Designing a minibinder against an arginine repressor

The target is an arginine repressor from an Acidobacteriota bacterium, or possibly one domain of it. The site centres on a largely hydrophobic helix and nearby loops, with charged residues at the edges.

Target sequence: MDKRERQRTILRLIQTERITSQERLRRKLDKQGFKVTQATLSRDLRELHVIKTATGEGAYKYTVMDQWMGLPIRQCEVSGNLLVVRTDAGMAAPVAYKIDELSIPGVLGTVAGEDTLLVVVAEGYDARGVRRELWNRAGETET

Starting binder, 63 residues: PSPPVILFEALLKYADKMSLDEFFYTYSEIKDYVIEEYGEEAYIEALKELAPKFSEFFGKIFQ

In silico complex, binder last:
């Protein structure tokens, strides 16, 4: 529970503030009531797939990757009642199985090729809501 | 074969003894290492080479 709250706070801070060092991030977490070591924070950033990206000003900022946590997803687009998910080569099947394992409300099933999979969303559910739920649950991957 | 291919082949060899979560955890560690040491292009090329084997393995296991 505290780990989930901590990691959600990390994501919020990175999305709302420009944070240029891990020590600055640690200090902001401390102000939010999360006392963590640099080692714990480094592990959190790795688990969240947070990377440093260069700015045009010679500085760096923390950025959440536009990929699902722990899963090799490159794109996730909505088309009607389908999610079209692009993965790294060879990973569509295992990603599809993980999505099925998550038992997300509205998901009827998945079909996977080599680098592309489809998520079929039931009538009455919003595929954009299912996409958002996948991102939320990707952040809850156990250690 | 290149070092990235060797590492991902080792993962595939032991994949049948792993849970799905163990697979993705180990996969993610190898991916991070390969990109750090050899670059993103080397990672992409290694996966393209091994993609049919990963697809076949997971297609067979989860039928």
């Amino acid at each position: 529970m505290d780990k989930r709250e901590r990691q959600r706070t990390i994501l919020r801070l990175i999305q709302t503030e420009r944070i240029t060092s891990q020590e600055r991030l640690r200090r902001k977490l401390d102000k939010q009531g999360f006392k963590v070591t640099q080692a714990t924070l480094s592990r959190d950033l790795r688990e969240l797939h947070v990377i440093k990206t260069a700015t045009g000003e010679g500085a760096y900022k923390y950025t959440v990757m536009d990929q699902w946590m722990g899963l090799p997803i490159r794109q996730c687009e909505v088309s009607g009642n389908l999610l079209v998910v692009r993965t790294d080569a060879g990973m569509a099947a295992p990603v599809a199985y993980k999505i099925d394992e998550l038992s997300i409300p509205g998901v009827l099933g998945t079909v996977a090729g080599e680098d592309t999979l489809l998520v079929v969303v039931a009538e009455g559910y919003d595929a954009r809501g299912v996409r958002r739920e996948l991102w939320n649950r990707a952040g809850e991957t156990e250690t | 074969p290149s070092p990235p291919v060797i590492l991902f082949e080792a993962l595939l060899k032991y994949a049948d003894k792993m849970s799905l979560d163990e697979f993705f955890y180990t996969y993610s560690e190898i991916k991070d290492y390969v990109i750090e040491e050899y670059g993103e292009e080397a990672y992409i090329e290694a996966l393209k080479e091994l993609a049919p084997k990963f697809s076949e393995f997971f297609g067979k296991i989860f039928q």

The binder initially uses its second and third helices. Its Phe23, Phe24, Phe54 and Phe58 cover the patch around target Met91 and Pro94, while its Leu20 and Phe62 lie against target Tyr97. Binder Asp21 pairs with target Lys98, and binder Tyr27, Lys31 and Tyr43 surround target Asp88. All structures and binding outcomes here come from computer prediction, with nothing measured in a lab. Every change is in the binder, and each candidate is made from the running best, at first the starting design.

1. Would you expect Asp21Leu/Ser28Leu/Ser55Asp to loosen this binder's hold on the target? Yes, the predicted hold loosens greatly. Leucine cannot keep the salt bridge from position 21 to target Lys98, and Asp55 puts a negative charge where serine grazed target Glu114. Either could hurt, but the candidate has no reliable modelled position in which to check.

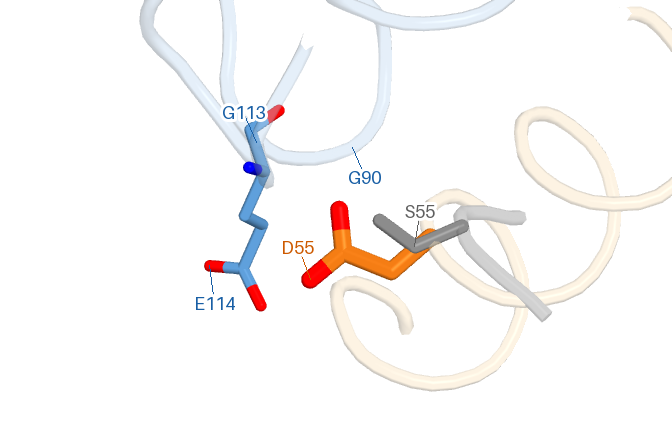
Ser55Asp is overlaid on the earlier pose near target Gly90, Gly113 and Glu114, with the old side chain gray, the new one orange and target residues blue. Only one of the repeated predictions is pictured each time, with dashes for its possible hydrogen bonds; only those that persist from model to model count as bonds in the text.

2. Can you say whether Asp21Glu/Glu40Arg/Phe58Leu raises binding? It doesn't; it lowers predicted binding sharply. No convincing complex emerges. Phe58 in helix 3 rested on target Ala93 and Pro94, which leucine may cover less well. Glu21 keeps the charge that suits target Lys98 but lengthens its reach, while position 40 had no lasting contact.

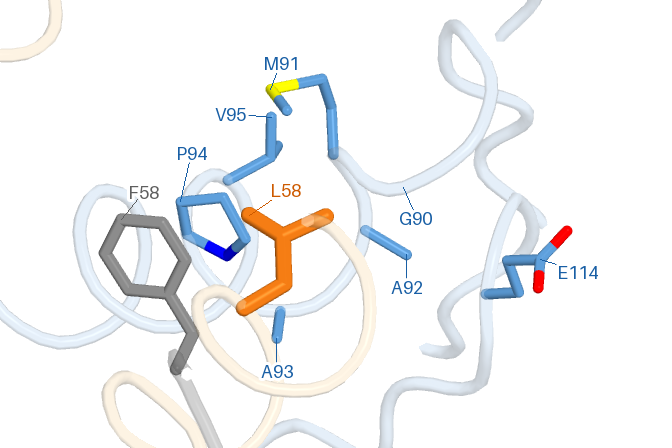
Phe58Leu is placed on the earlier pose beside target Met91, Ala93 and Pro94.

3. What is the net effect on binding when the running best is altered to give Asp21Glu/Tyr27His/Lys31Glu/Leu47Tyr? A large net loss is predicted. The binder's placement becomes uncertain, so only the old contacts offer clues. Tyr27 gave target Asp88 a hydrogen bond and Lys31 gave it a salt bridge. Shortening the first and reversing the charge of the second probably makes this region inhospitable to the acid.

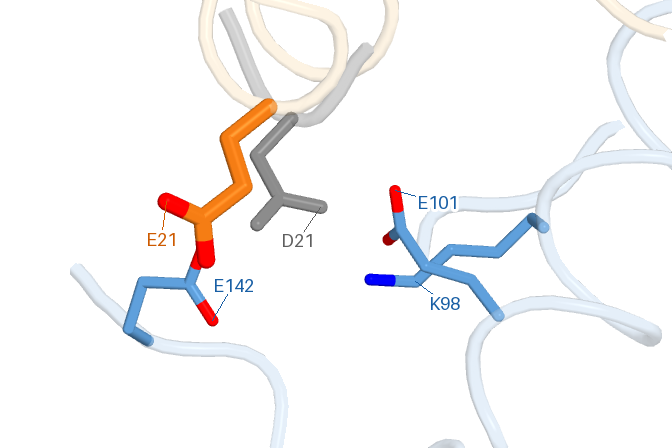
Asp21Glu is overlaid on the earlier pose with target Lys98, Glu101 and Glu142.

4. How does Leu47Pro/Phe54Val/Phe58Glu look for binding? Very poor; predicted binding deteriorates badly. All three changes fall in helix 3, whose two phenylalanines covered target Gly90, Met91, Ala93 and Pro94. Valine offers less surface, glutamate brings charge to a nonpolar patch, and proline tends to break helices. Any of these might explain why no dependable pose is found.

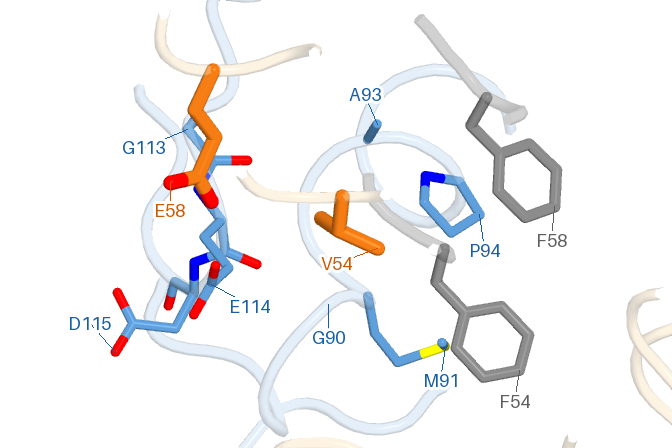
Phe58Glu and Phe54Val are set on the earlier pose near target Gly90, Met91, Ala93 and Pro94.

5. Would you expect Phe23Leu/Glu29Gln/Phe58Leu to help this binder engage the target? No, it is predicted to hinder engagement severely. Phe23 lay on target Met91 and Pro94, and Phe58 shared that proline, whereas Glu29 had no regular partner. The candidate cannot be placed with confidence, which suggests that smaller hydrophobic side chains may not substitute for both rings.

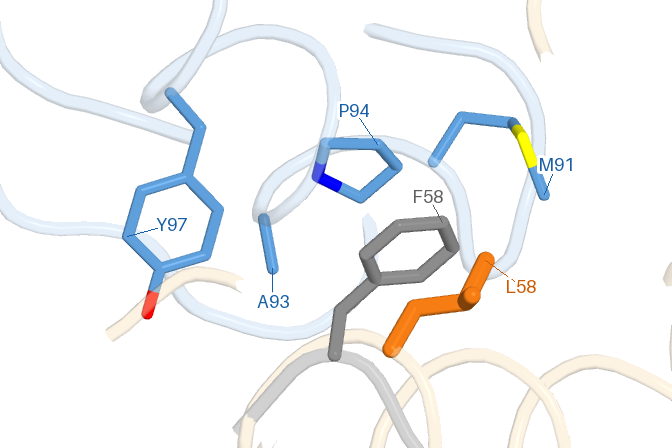
Phe58Leu is superimposed on the earlier pose with target Met91, Ala93, Pro94 and Tyr97.

6. Would you expect Ser28His/Asp32Met/Leu47Ala to loosen the binder's hold? No, it tightens the predicted hold, and this becomes the running best. Ser28 in helix 2 had no stable contact, but the larger histidine reaches target Ile51. Met32 only brushes target Tyr60, and Ala47, like the leucine before it, hardly meets the target. The binder shifts, bringing its Tyr25 against target His49 and Met65. This broader footprint plausibly outweighs losing the hydrogen bond from Tyr27 to target Asp88 and the contact of Phe54 with target Gly90.

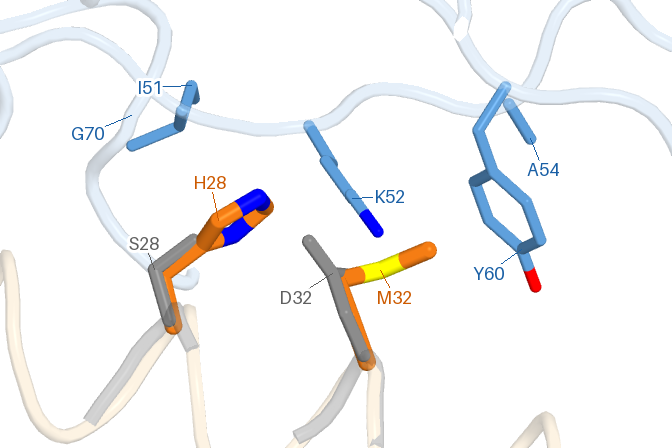
Ser28His and Asp32Met appear near target Ile51 and Tyr60, with the old binder overlaid on the new pose.

7. Does Lys13Glu/Tyr27Trp/Ala51Ser raise binding? It doesn't; computed binding falls steeply. Trp27 keeps tyrosine's contact with target Met91 and adds target Pro72 and Asp88, while Ser51 gains a hydrogen bond to target Glu114. Position 13 stays off the interface. The binder moves and its Phe54 leaves target Met91, which may matter, but the mostly favorable contacts do not explain so large a drop.

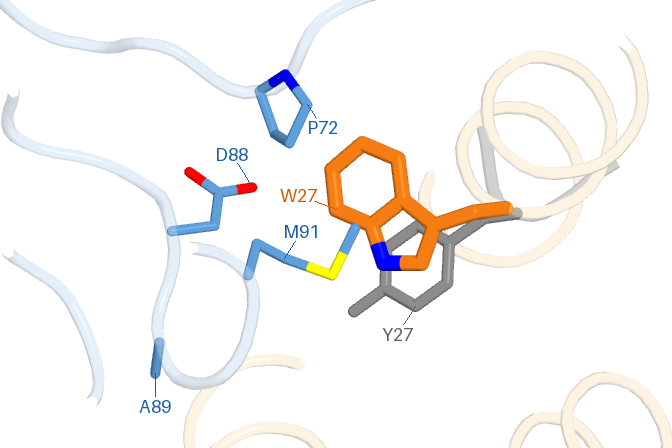
Tyr27Trp is shown with target Pro72, Asp88, Ala89 and Met91.

8. What is the net effect of altering the running best by Phe23Tyr/Tyr25Phe/Glu36Asn? A large net loss in modelled binding. Tyr25 lay against target Arg46, His49, Ile51 and Met65, and in the shifted pose phenylalanine holds none of them. Position 23 still meets target Met91, and position 36 remains free. Binder Tyr43 and Phe54 also lose packing against target Asp88 and Met91, respectively. Removing one hydroxyl and adding another may unsettle how helix 2 sits.

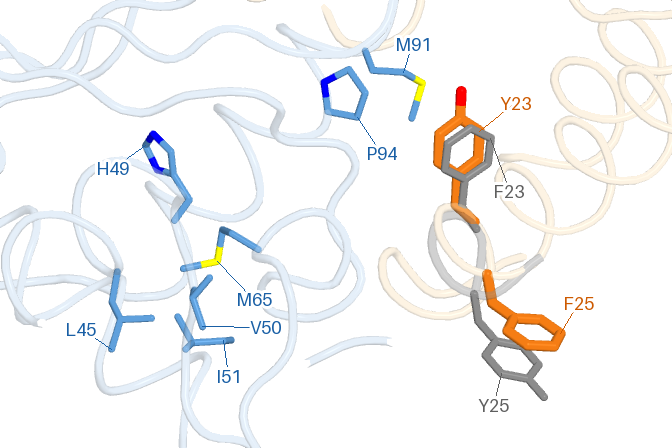
Tyr25Phe and Phe23Tyr are shown with target His49, Ile51, Met65, Met91 and Pro94.

9. How does Tyr14Lys/Tyr27Trp/Tyr43Phe/Phe62Leu look for binding? Promising: predicted binding improves, and all four changes are carried forward. Trp27 stays on target Met91 while also packing against target Asp88 and donating a hydrogen bond to it. That may compensate for the bond to the same acid lost with the Tyr43 hydroxyl. Leu62, in the terminal loop, gives up a backbone hydrogen bond to target Tyr97 but touches both that ring and target Pro94. Position 14 makes no contact. Since candidate 7 also contained Tyr27Trp, the accompanying changes evidently matter.

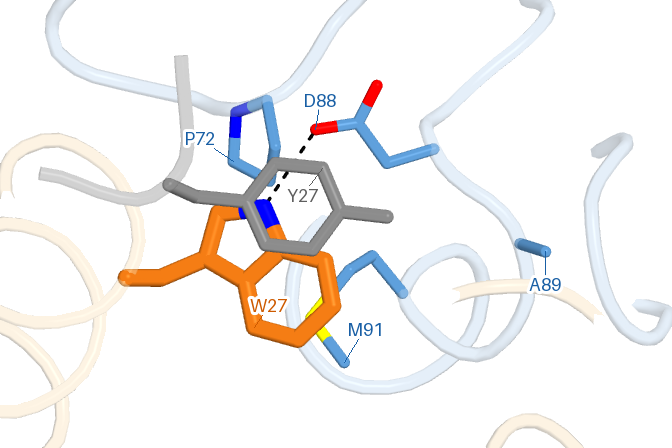
Tyr27Trp is seen among target Pro72, Asp88, Ala89 and Met91.

10. Would you expect Phe24Leu/Glu29Asn/Ala51Ser to help the binder engage? No, the prediction is that it hinders engagement. Leu24 retains target Pro72 and Lys98 but loses the ring's contacts with target Leu71, Pro94 and Val95. Neutral Asn29 drops a salt bridge to target Arg46. The hydrogen bond that Ser51 adds to target Glu114 apparently cannot offset these losses.

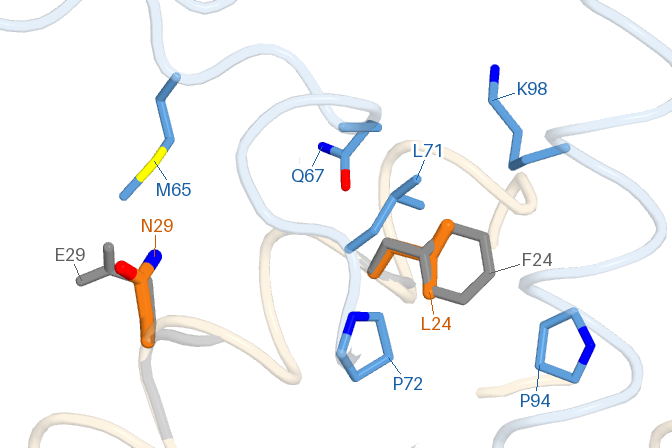
Phe24Leu and Glu29Asn appear with target Leu71, Pro72, Pro94 and Lys98, the old binder overlaid on the new pose.

11. Is Leu20Gly/Lys31Val/Phe54Glu likely to loosen the binder's hold? Yes, the modelled hold is far looser. Glycine removes the side chain that leaned on target Tyr97 and Lys98, and valine cannot form a salt bridge with target Asp88. Glutamate replaces a ring that covered target Gly90 and Met91. With no trustworthy pose, damage at all three places is plausible but unconfirmed.

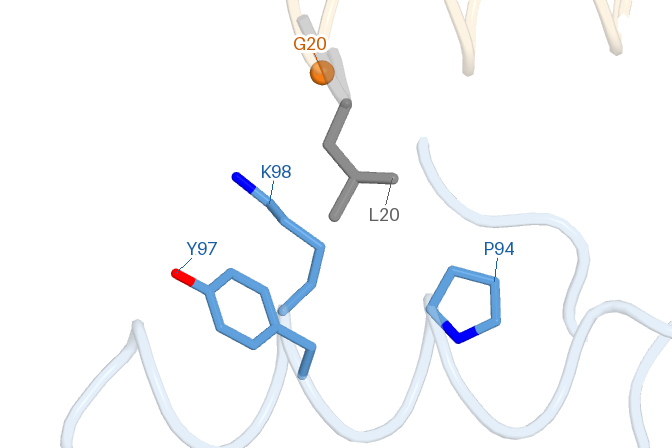
Leu20Gly is placed on the earlier pose beside target Pro94, Tyr97 and Lys98.

12. Can you say whether Leu20Ala/Phe24Leu/Phe58Ile raises binding? It doesn't; predicted binding is much lower. The original side chains together covered target Met91, Pro94, Val95, Tyr97 and Lys98 along one helix. Each replacement remains hydrophobic but is smaller, so the lack of a well-defined complex probably reflects too little bulk to fit this surface.

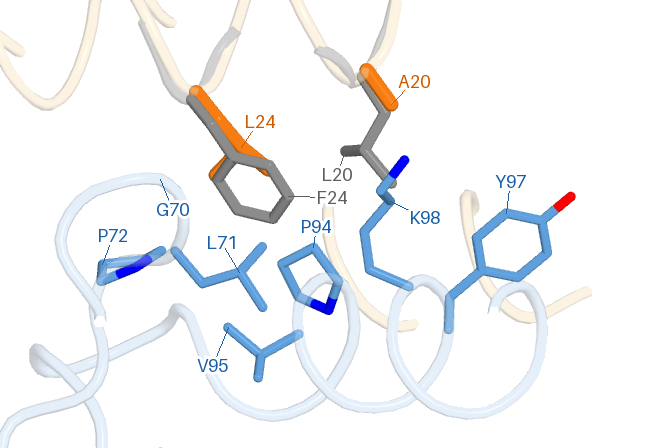
Phe24Leu and Leu20Ala are set on the earlier pose near target Leu71, Pro72, Pro94 and Tyr97.

13. What is the net effect on binding of Leu20Ile/Phe24Lys/Phe54Tyr/Leu62Ile? A heavy net loss is computed. The binder adopts a different pose in which none of these positions keeps a consistent contact, although all previously lay along the target helix bearing Met91 and Tyr97. Charged Lys24 in place of a ring among target Leu71, Pro72, Pro94 and Val95 is a reasonable suspect, though its effect is not isolated.

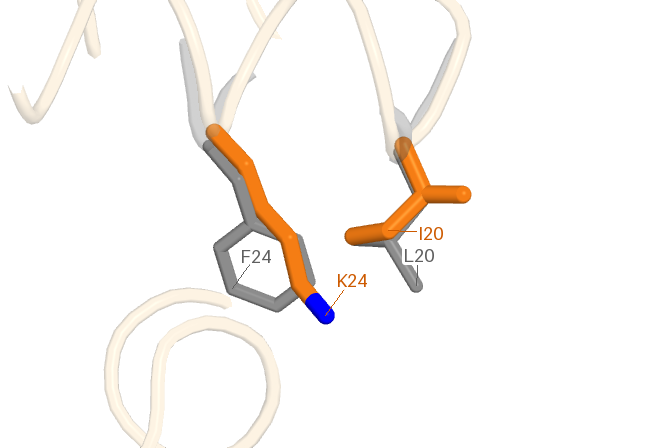
Phe24Lys and Leu20Ile are shown with the old binder overlaid on the new pose.

14. How does Ile44Asp/Ala51Ser/Ser55Met look for binding? Promising: modelled binding improves, making this the running best. Ile44 had no regular partner, whereas aspartate forms a salt bridge with target Arg74. Ser51 preserves alanine's packing against target Ala89 and Glu114 and adds a hydrogen bond to the latter. Met55 lies along that glutamate, which serine only skimmed. Helix 3 thus seems better matched to the charged rim, even though binder Leu20 and Phe24 lose touch with target Lys98.

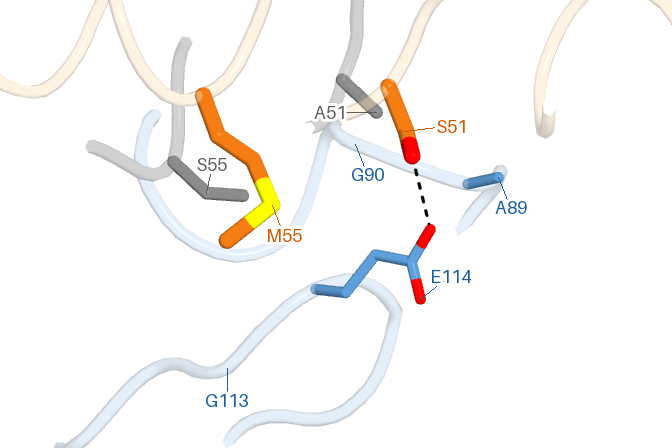
Ala51Ser and Ser55Met are shown with target Ala89, Gly90, Gly113 and Glu114.

15. Would you expect Trp27Ile/Ser51Tyr/Phe58His to help the binder engage? No, it is expected to hinder engagement greatly. Isoleucine cannot supply tryptophan's hydrogen bond to target Asp88. Tyrosine may crowd the space serine occupied beside target Ala89 and Glu114, and histidine is a more polar cover for target Met91 and Pro94. These remain inferences, as the bound arrangement is unresolved.

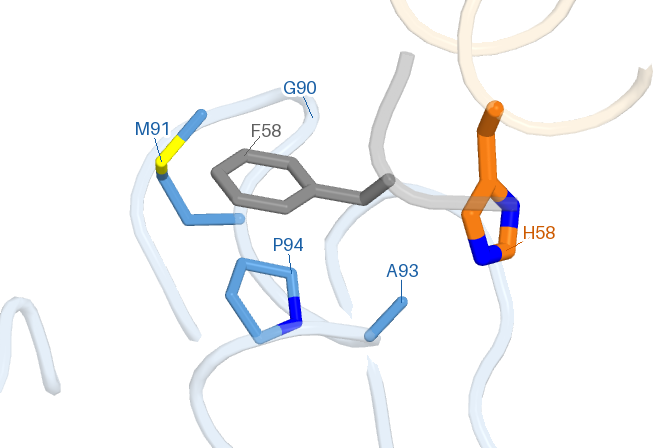
Phe58His is overlaid on the earlier pose near target Gly90, Met91, Ala93 and Pro94.

16. Would you expect Pro1Ser/Phe8Leu/Phe24Leu to loosen the hold? No, the predicted hold is about the same, and the running best stays. Positions 1 and 8 lie off the interface. Leu24 again gives up target Leu71, Pro94 and Val95, but it and Leu20 pick up target Lys98, while binder Lys48 and Leu62 reach target Ala89 and Ala93, respectively. These gains may compensate, which cautions against blaming Phe24Leu alone for candidates 10 and 12.

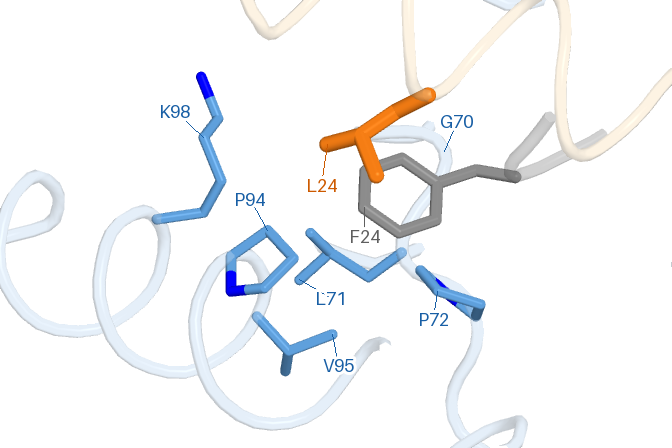
Phe24Leu is shown with target Leu71, Pro72, Pro94, Val95 and Lys98.

17. Does Trp27Asn/Met55Tyr/Leu62Trp raise binding? It doesn't; it lowers computed binding drastically. Asparagine lacks the broad ring that spanned target Asp88 and Met91. Meanwhile, bulky rings replace Met55 beside target Glu114 and Leu62 beside target Pro94 and Tyr97. Both a gap and crowding are possible, but there is no credible pose to distinguish them.

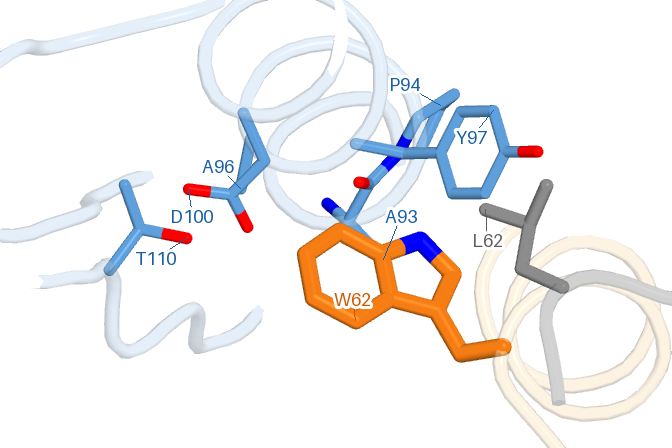
Leu62Trp is placed on the earlier pose near target Ala93, Pro94 and Tyr97.

18. What is the net effect when the running best acquires His28Val/Lys31Tyr/Phe54Ile? A large net loss in predicted binding. His28 rested on target Ile51 and Met65, Lys31 paired with target Asp88, and Phe54 met target Met91. Tyrosine removes the positive charge, while valine and isoleucine are shorter, branched near the backbone and perhaps unable to reach. The model finds no settled way to seat this binder.

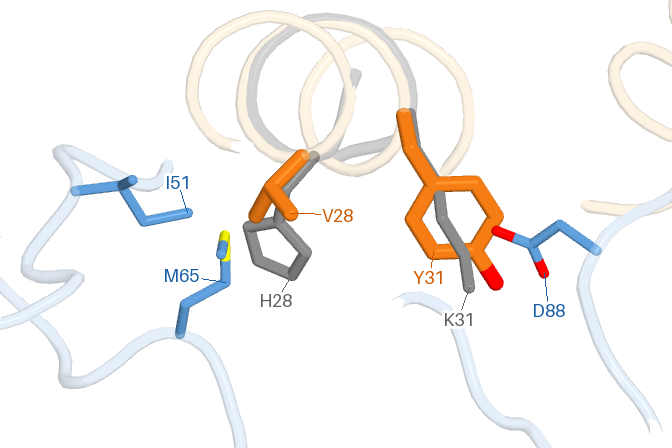
His28Val and Lys31Tyr are set on the earlier pose with target Ile51, Met65 and Asp88.

19. How does Phe43Tyr/Asp44Asn/Ala47Ser look for binding? Poor; predicted binding deteriorates by a wide margin. Tyr43 regains its hydrogen bond to target Asp88, but Trp27 loses its own and Lys31 no longer packs there. Asn44 reduces the salt bridge with target Arg74 to a hydrogen bond, and position 47 still just grazes target Ala89. Weaker charge pairing and competition around target Asp88 may contribute, though the contacts only partly explain the size of the loss.

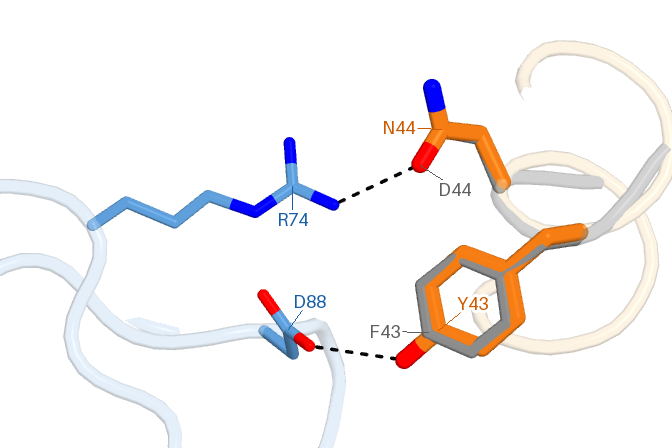
Phe43Tyr and Asp44Asn appear with target Arg74 and Asp88, the old binder overlaid on the new pose.

The overall best is candidate 14, which also carries the changes from candidates 6 and 9. Its interface is modelled with confidence, and it is predicted to bind far better than the starting design.

Final sequence: PSPPVILFEALLKKADKMSLDEFFYTWHEIKMYVIEEYGEEAFDEAAKELSPKFMEFFGKILQ

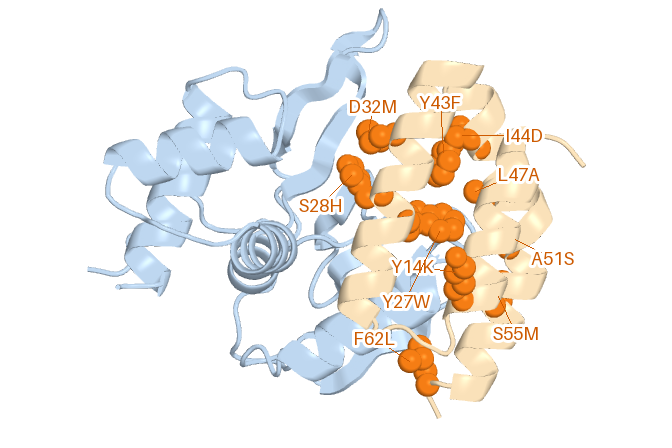
The whole final complex shows the target in pale blue and the binder in pale orange, with side chains that differ from the start as orange spheres.

The predictions favor a binder with a substantial hydrophobic centre: Phe23, Phe54 and Phe58 over target Met91 and Pro94, Phe24 reaching target Leu71 and Pro72, and Leu20 and Leu62 against target Tyr97. Leucine can serve at binder position 24 in one setting, without an advantage. Binder Tyr25 and His28 extend the footprint toward target Arg46, Val50, Ile51 and Met65.

Around that centre, they favor complementary partners. Target Asp88 takes a hydrogen bond from Trp27, a positive charge from Lys31 and packing from Phe43. Acidic binder residues at 21 and 44 meet target Lys98 and Arg74, while Lys48, a small Ser51 and a flexible Met55 surround target Glu114. Because every candidate combines changes, these preferences are inferred from groups. The predictions argue against shrinking several central side chains together, putting charge on the hydrophobic patch, removing the rim's salt bridges, placing proline within helix 3, or introducing bulky rings at binder positions 51 and 55.